The target was the cyclic diguanosine monophosphate-binding protein from Vibrionales.

Target sequence: MIERRKFSRVIYQADVALIQGAQQYSGSLIDLSLHGLLIKLNDDNALNSAGKLIVHFALNDSDINIIAECEIVNDTNNLLRLCIRHIDIDSISHLKRLVELNVGNSELLLRQLSELTETH

Starting nanobody, numbered sequentially along the chain: EVQLVESGGGVVQPGGSLRLSCAASGFTFSNYIMYWYRQAAGIERELIASIYRGGSPNYVDSVKGRFTISRDNSENTMYLQMNSLRAEDTGLYYCAAIDSRSSKNSVLYWGQGTLVTVSS

Here is the predicted structure of the unmutated complex.
């Protein structure tokens, strides 16, 4: 019934912190999915491409935090493609909700548009 | 004030065991994701184990099967049981914590470290 392989990418802008060992970097989240993140770092980095990262960002205009353990898939000029390896149960619930709201199926979008036109 | 204090380090023979503790104060312990890091001489601090609010553990491959992370929320304490110790496990062990439920720009809090030496 529900398609489990639906890993749509959502354009989402947020300030993000990346932590590896004692080093912390800041940057901007560009897009996300249930399995990956694209992040642009503000400064040159010395990340260990084989090591784990902790990635932390808050959902805009909320008190909700997303914290995940990630690995680097690609680093080109501080544009990092990361895969999510482990994530807190509260964080995955919020991330899933975010993806569903921003990508959703076309039926949900069409229903919401129909409801808007009917009430006005 | 957030404080993390490690204990239980010492000198042990190869194949031996040690149990590290991280006593926490100054925050609601159950809201935090807790970590163990290790720093060998001349190497950057590395994440080796994590434990999420619900007690779900995660490990790096080099310690999986030998180390066990646990937490006791009633005592505000995290533990690391280290078995089958090897010379390469020698290093300074730090606990760390991040608030998984609070505001943006949370940083990783660190303990002072406890020394583990594995030598014959």
């Amino acid at each position: 019934m529900i398609e489990r392989r639906k890993f749509s990418r959502v354009i989402y802008q947020a300030d993000v912190a990346l932590i590896q060992g004692a080093q912390q970097y800041s940057g901007s989240l560009i897009d996300l999915s249930l399995h990956g993140l694209l992040i642009k770092l503000n400064d040159d980095n010395a990340l260990n491409s084989a090591g784990k990262l902790i990635v932390h960002f808050a959902l805009n205009d909320s008190d909700i935090n997303i914290i995940a353990e990630c690995e680097i898939v690609n680093d080109t000029n501080n544009l990092l493609r990361l895969c999510i390896r482990h994530i807190d149960i509260d964080s995955i619930s919020h991330l899933k909700r975010l993806v569903e709201l921003n990508v959703g199926n076309s039926e949900l979008l069409l229903r919401q548009l129909s409801e808007l036109t009917e009430t006005h | 004030e957030v404080q993390l204090v490690e204990s239980g380090g010492g000198v042990v023979q190869p194949g031996g065991s040690l149990r590290l503790s991280c006593a926490a104060s100054g925050f609601t312990f159950s809201n935090y994701i807790m970590y163990w890091y290790r720093q060998a001489a001349g190497i950057e601090r590395e994440l080796i184990a994590s434990i999420y609010r619900g007690g779900s553990p995660n490990y790096v491959d080099s310690v999986k099967g030998r180390f066990t992370i646990s937490r006791d929320n009633s005592e505000n304490t995290m533990y690391l049981q280290m078995n089958s110790l090897r010379a390469e496990d020698t290093g300074l062990y730090y606990c760390a914590a991040i608030d998984s439920r609070s505001s943006k720009n949370s940083v990783l809090y660190w303990g002072q470290g406890t020394l583990v030496t594995v030598s014959s």

Every structure and binding outcome described here was computed rather than measured.

## Mutant 1: Leu108

Leu108→Tyr, in the binder's CDR3, was a predicted loss. Leucine had rested against target Ile19, whereas the tyrosine mutant could not be placed reliably on the target. The larger, hydroxyl-bearing ring may have fitted this aliphatic spot poorly. The starting design remained the template.

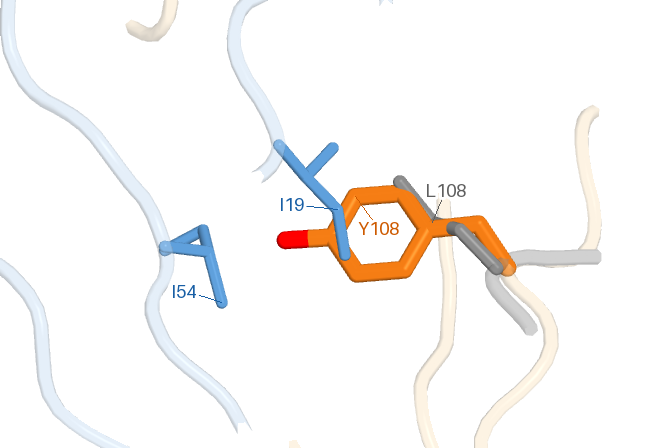
Leu108→Tyr beside target Ile19 and Ile54, with the old side chain gray, the new one orange and target residues blue. Here and below, any dashes link polar atoms that lie close in one sampled model; a bond that most other predictions lack is treated as absent in the text.

## Mutant 2: Ser103

Ser103→Val, also in CDR3, was predicted to bind more tightly and became the template. Serine had only grazed target Asn65, but valine settled against target His56, Phe57 and Ala58. Covering that strand with a compact nonpolar group probably outweighed the contact lost between binder Tyr52 and target Ile87.

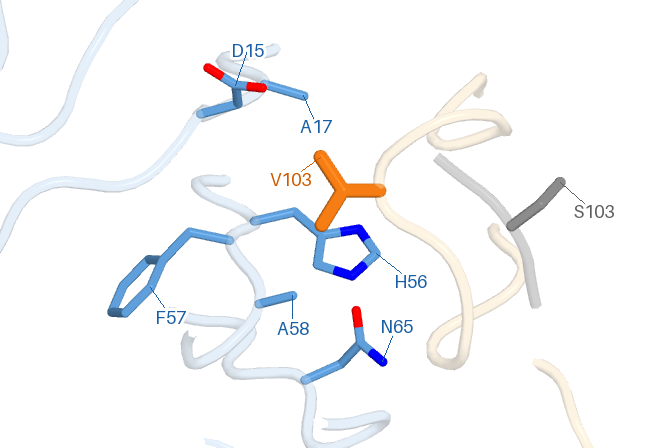
Ser103→Val near target His56, Phe57, Ala58 and Asn65, with the old binder laid onto the new pose.

## Mutant 3: Ser100

Ser100→Arg in CDR3 came out level in the prediction and was not kept. Where serine had made glancing contacts, arginine formed backbone hydrogen bonds with target Asn65 and leaned on target Ile67. Packing increased elsewhere too, but binder Arg101 lost its backbone bond to Asn65, so the changes may have cancelled.

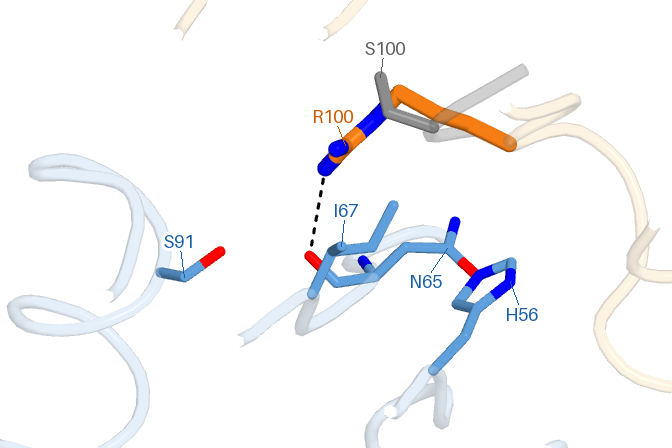
Ser100→Arg among target His56, Asn65, Ile67 and Ser91.

## Mutant 4: Ser100

Ser100→Thr left predicted binding about the same, and the template stood. Threonine, larger by a methyl group, packed against target Ile67 and made a backbone hydrogen bond to target Asn65. Closer contact here apparently added little.

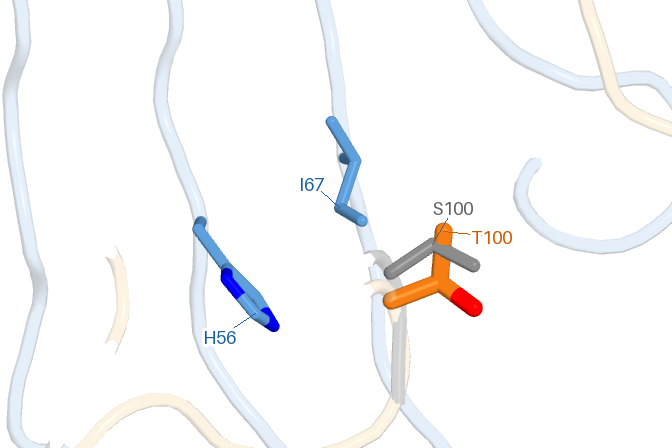
Ser100→Thr beside target His56 and Ile67.

## Mutant 5: Val103

Val103→Gln was predicted to bind far more weakly. Valine had covered target His56, Phe57 and Ala58, while glutamine left no dependable binding arrangement. Together with the serine result, this suggested a site suited to a compact hydrophobic group, and valine stayed.

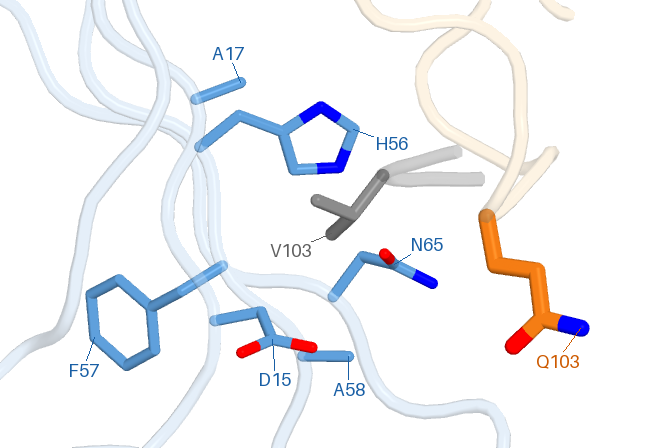
Val103→Gln laid onto the template's pose, near target His56, Phe57 and Ala58.

## Mutant 6: Ile33

Ile33→Trp in CDR1 brought a large predicted loss and was dropped. Isoleucine had lain against target Ile67, but with tryptophan the binder's placement became uncertain. The bulky indole probably needed more room than the interface offered.

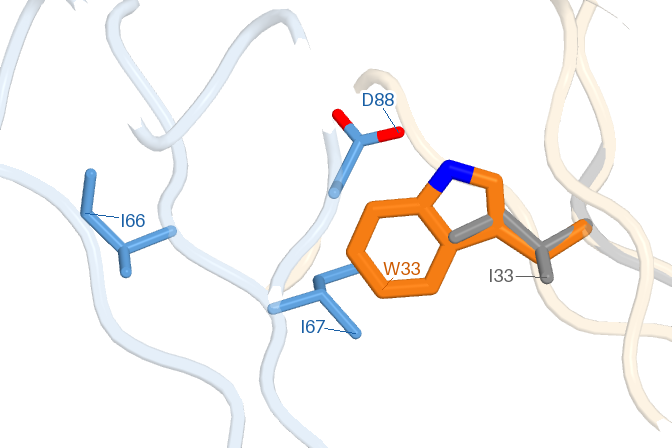
Ile33→Trp laid onto the template's pose, near target Ile66, Ile67 and Asp88.

## Mutant 7: Val107

Val107→Arg in CDR3 came out ahead in the prediction and was carried forward. Valine had brushed target Gln24, and arginine only skimmed Gln24 and Ile19, so direct contacts did not explain the gain.

Shifts elsewhere may have contributed: binder Tyr52, Ile98 and Val103 gained packing on target Glu69, Ile67 and Asp15, respectively. Meanwhile, binder Arg53 lost its salt bridge to target Asp90, and binder Arg101 its backbone bond to target Asn65.

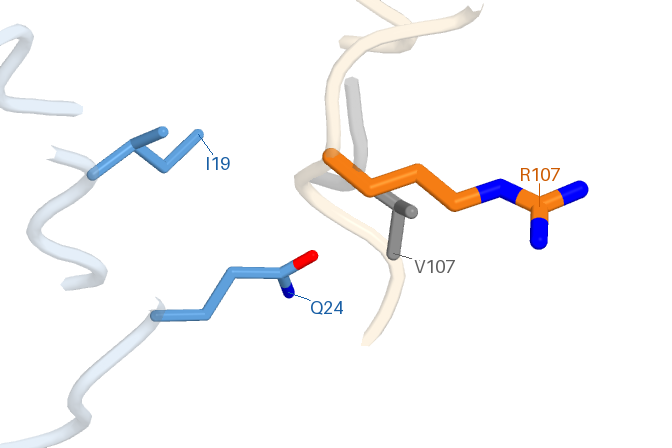
Val107→Arg beside target Ile19 and Gln24.

## Mutant 8: Arg107

Arg107→Ile was predicted to bind worse, so arginine stayed. Isoleucine scarcely reached target Gln24. Binder Ile98 and Val103 lost their packing on target Ile67 and Asp15, and binder Arg53 switched its salt bridge from target Asp88 to Asp90. This partial reversal suggested that position 107 acted indirectly, perhaps through the seating of the loop.

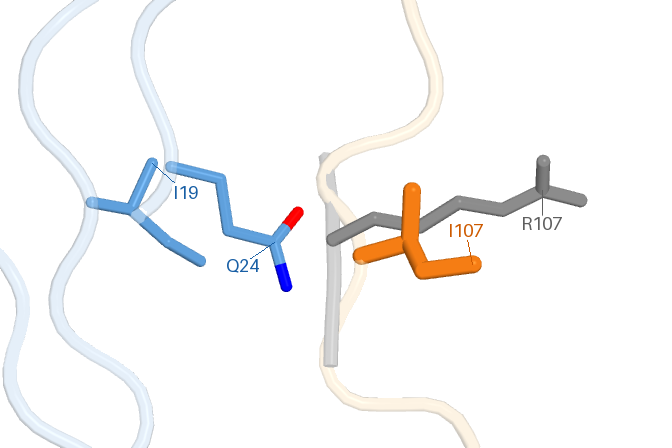
Arg107→Ile beside target Ile19 and Gln24.

## Mutant 9: Ile33

Ile33→Leu came out behind in the prediction and was set aside. Leucine kept the contact with target Ile67 and reached Asp88, while binder Arg53 and Ser100 gained polar links to target Asp90 and Asn65. These additions did not account for the loss, though leucine's different branching may have fitted less comfortably.

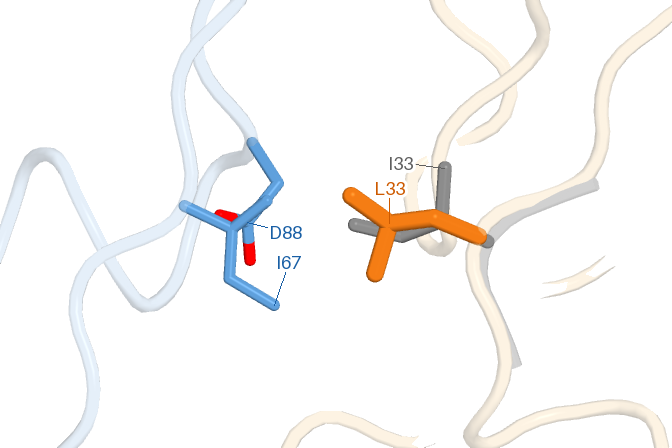
Ile33→Leu next to target Ile67 and Asp88.

## Mutant 10: Ser50

With Ser50→Tyr in CDR2, the nanobody was predicted to bind far worse, and serine was retained. Its hydroxyl had hydrogen-bonded to target Glu69, whereas the mutant yielded no trustworthy complex. Tyrosine carries its hydroxyl much farther out, on a ring that likely crowded the site.

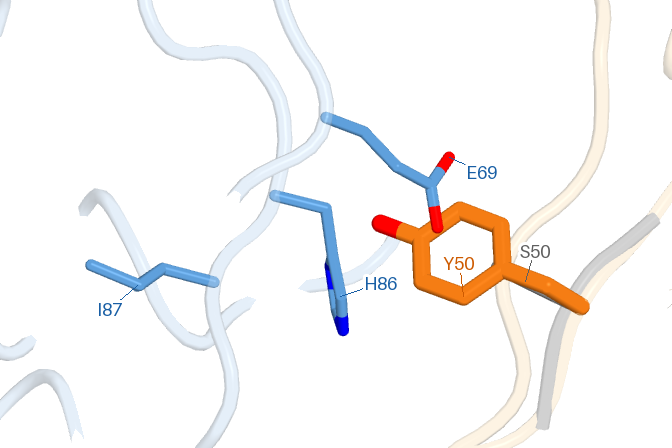
Ser50→Tyr laid onto the template's pose, near target Glu69, His86 and Ile87.

## Mutant 11: Ile98

Ile98→Leu in CDR3 gave a predicted gain and entered the template. Both isomers lay against target Ile67, and the only other change was that binder Tyr52 stopped packing on target Glu69. The contacts offered no clear cause, but leucine's shape may have matched the nonpolar surface better.

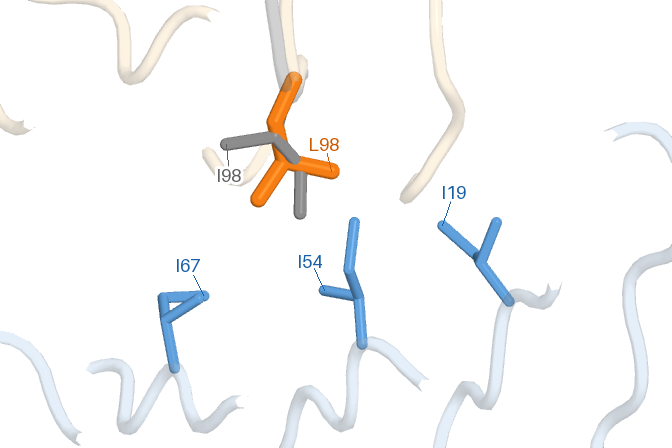
Ile98→Leu among target Ile19, Ile54 and Ile67.

## Mutant 12: Ser106

A large predicted loss followed Ser106→His in CDR3, and the mutation was discarded. Histidine preserved serine's packing and hydrogen bonding with target His56 and reached Ala17, but the backbone bond to target Gln24 disappeared. Binder Val103 also lost its packing on target Asp15 and Val16, as did binder Ser100 on target Ile67, suggesting that the ring displaced the loop.

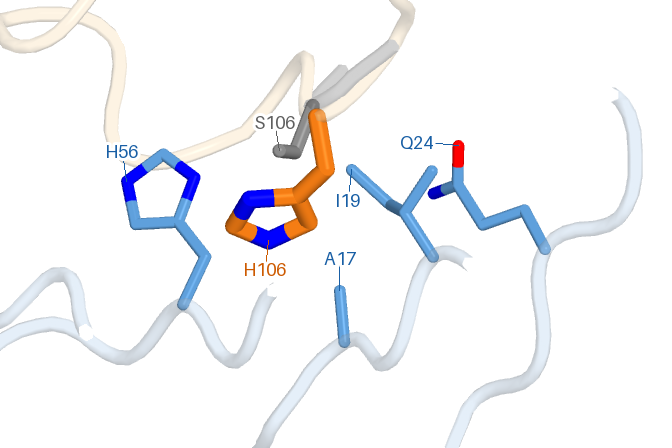
Ser106→His among target Ala17, Ile19, Gln24 and His56.

## Mutant 13: Ile33

Ile33→Pro made no appreciable difference to predicted binding and was not adopted. Proline held no consistent contact with the target, but binder Tyr52 took up packing on target Ile67 and Glu69. That may have compensated for isoleucine's lost contact with Ile67.

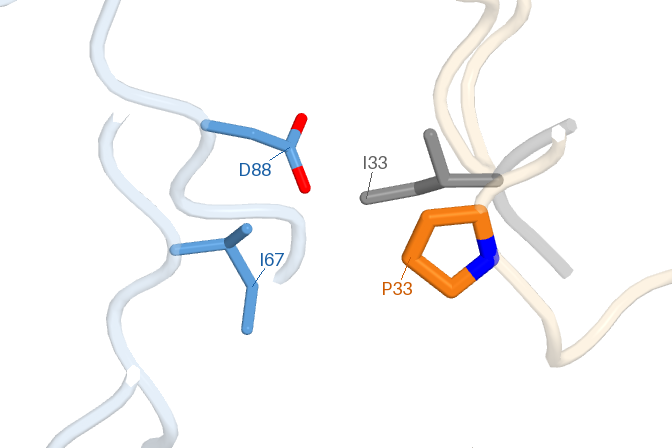
Ile33→Pro near target Ile67 and Asp88.

## Mutant 14: Arg53

Arg53→Glu in CDR2 was predicted to bind about as well as the template, which kept arginine. A salt bridge with target Asp88 gave way to neighboring negative charges. The expected penalty did not appear, perhaps because this pairing contributed little.

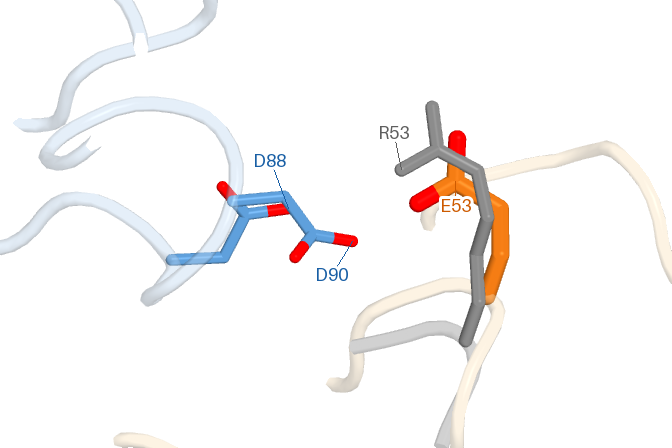
Arg53→Glu near target Asp88 and Asp90.

## Mutant 15: Arg101

Arg101→Thr in CDR3 was neutral in the prediction and was not carried forward. Either residue only grazed target Asn65, so arginine's length and charge seemed dispensable.

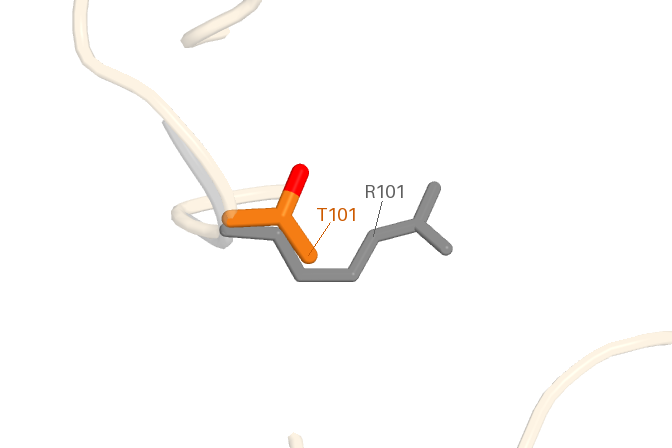
Arg101→Thr, with no target residue close enough to be drawn.

## Mutant 16: Leu108

Leu108→Thr was predicted to bind more weakly, leaving the template unchanged. Leucine had nestled against target Ile19 and Ile54, while threonine made only faint contact with target Ile19 and Gln24. It was probably too short and polar to cover that hydrophobic patch.

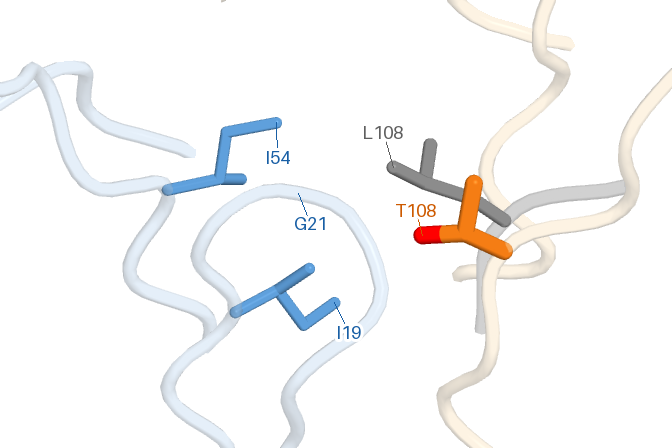
Leu108→Thr near target Ile19, Gly21 and Ile54.

## The resulting design

The best design combined Ser103→Val + Val107→Arg + Ile98→Leu. It was predicted to bind far better than the start, with moderate confidence in the modelled interface.

Final sequence: EVQLVESGGGVVQPGGSLRLSCAASGFTFSNYIMYWYRQAAGIERELIASIYRGGSPNYVDSVKGRFTISRDNSENTMYLQMNSLRAEDTGLYYCAALDSRSVKNSRLYWGQGTLVTVSS

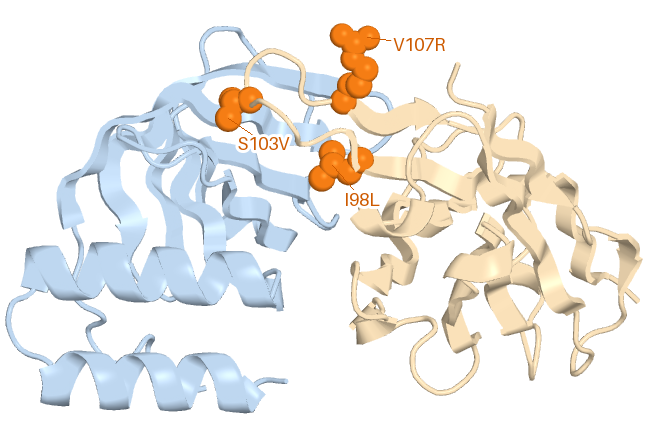
The whole final complex, with the target pale blue, the binder pale orange and the side chains that differ from the start as orange spheres.

The predictions favored aliphatic side chains against the target's strands: binder Val103 on the patch spanning target Asp15 to Ala17 and His56 to Ala58, Leu98 on target Ile67, and Leu108 on target Ile19 and Ile54. They also favored small hydrogen-bonding residues, with Ser50 facing target Glu69 and Ser106 facing target His56 and Gln24. Binder Tyr52 and Asn58 bonded to Glu69 as well, while Tyr35 lay on target Ile54 and Tyr37 and Trp110 on target Gly21, though none of these was varied. Arginine was preferred to valine or isoleucine at binder position 107 despite little direct contact.

The mutations tried at binder positions 53, 100 and 101 made little difference, and position 33 accepted isoleucine or proline but disfavored leucine. Above all, the predictions favored avoiding polar replacements at 103 and 108, and keeping aromatic rings out of positions 33, 50, 106 and 108.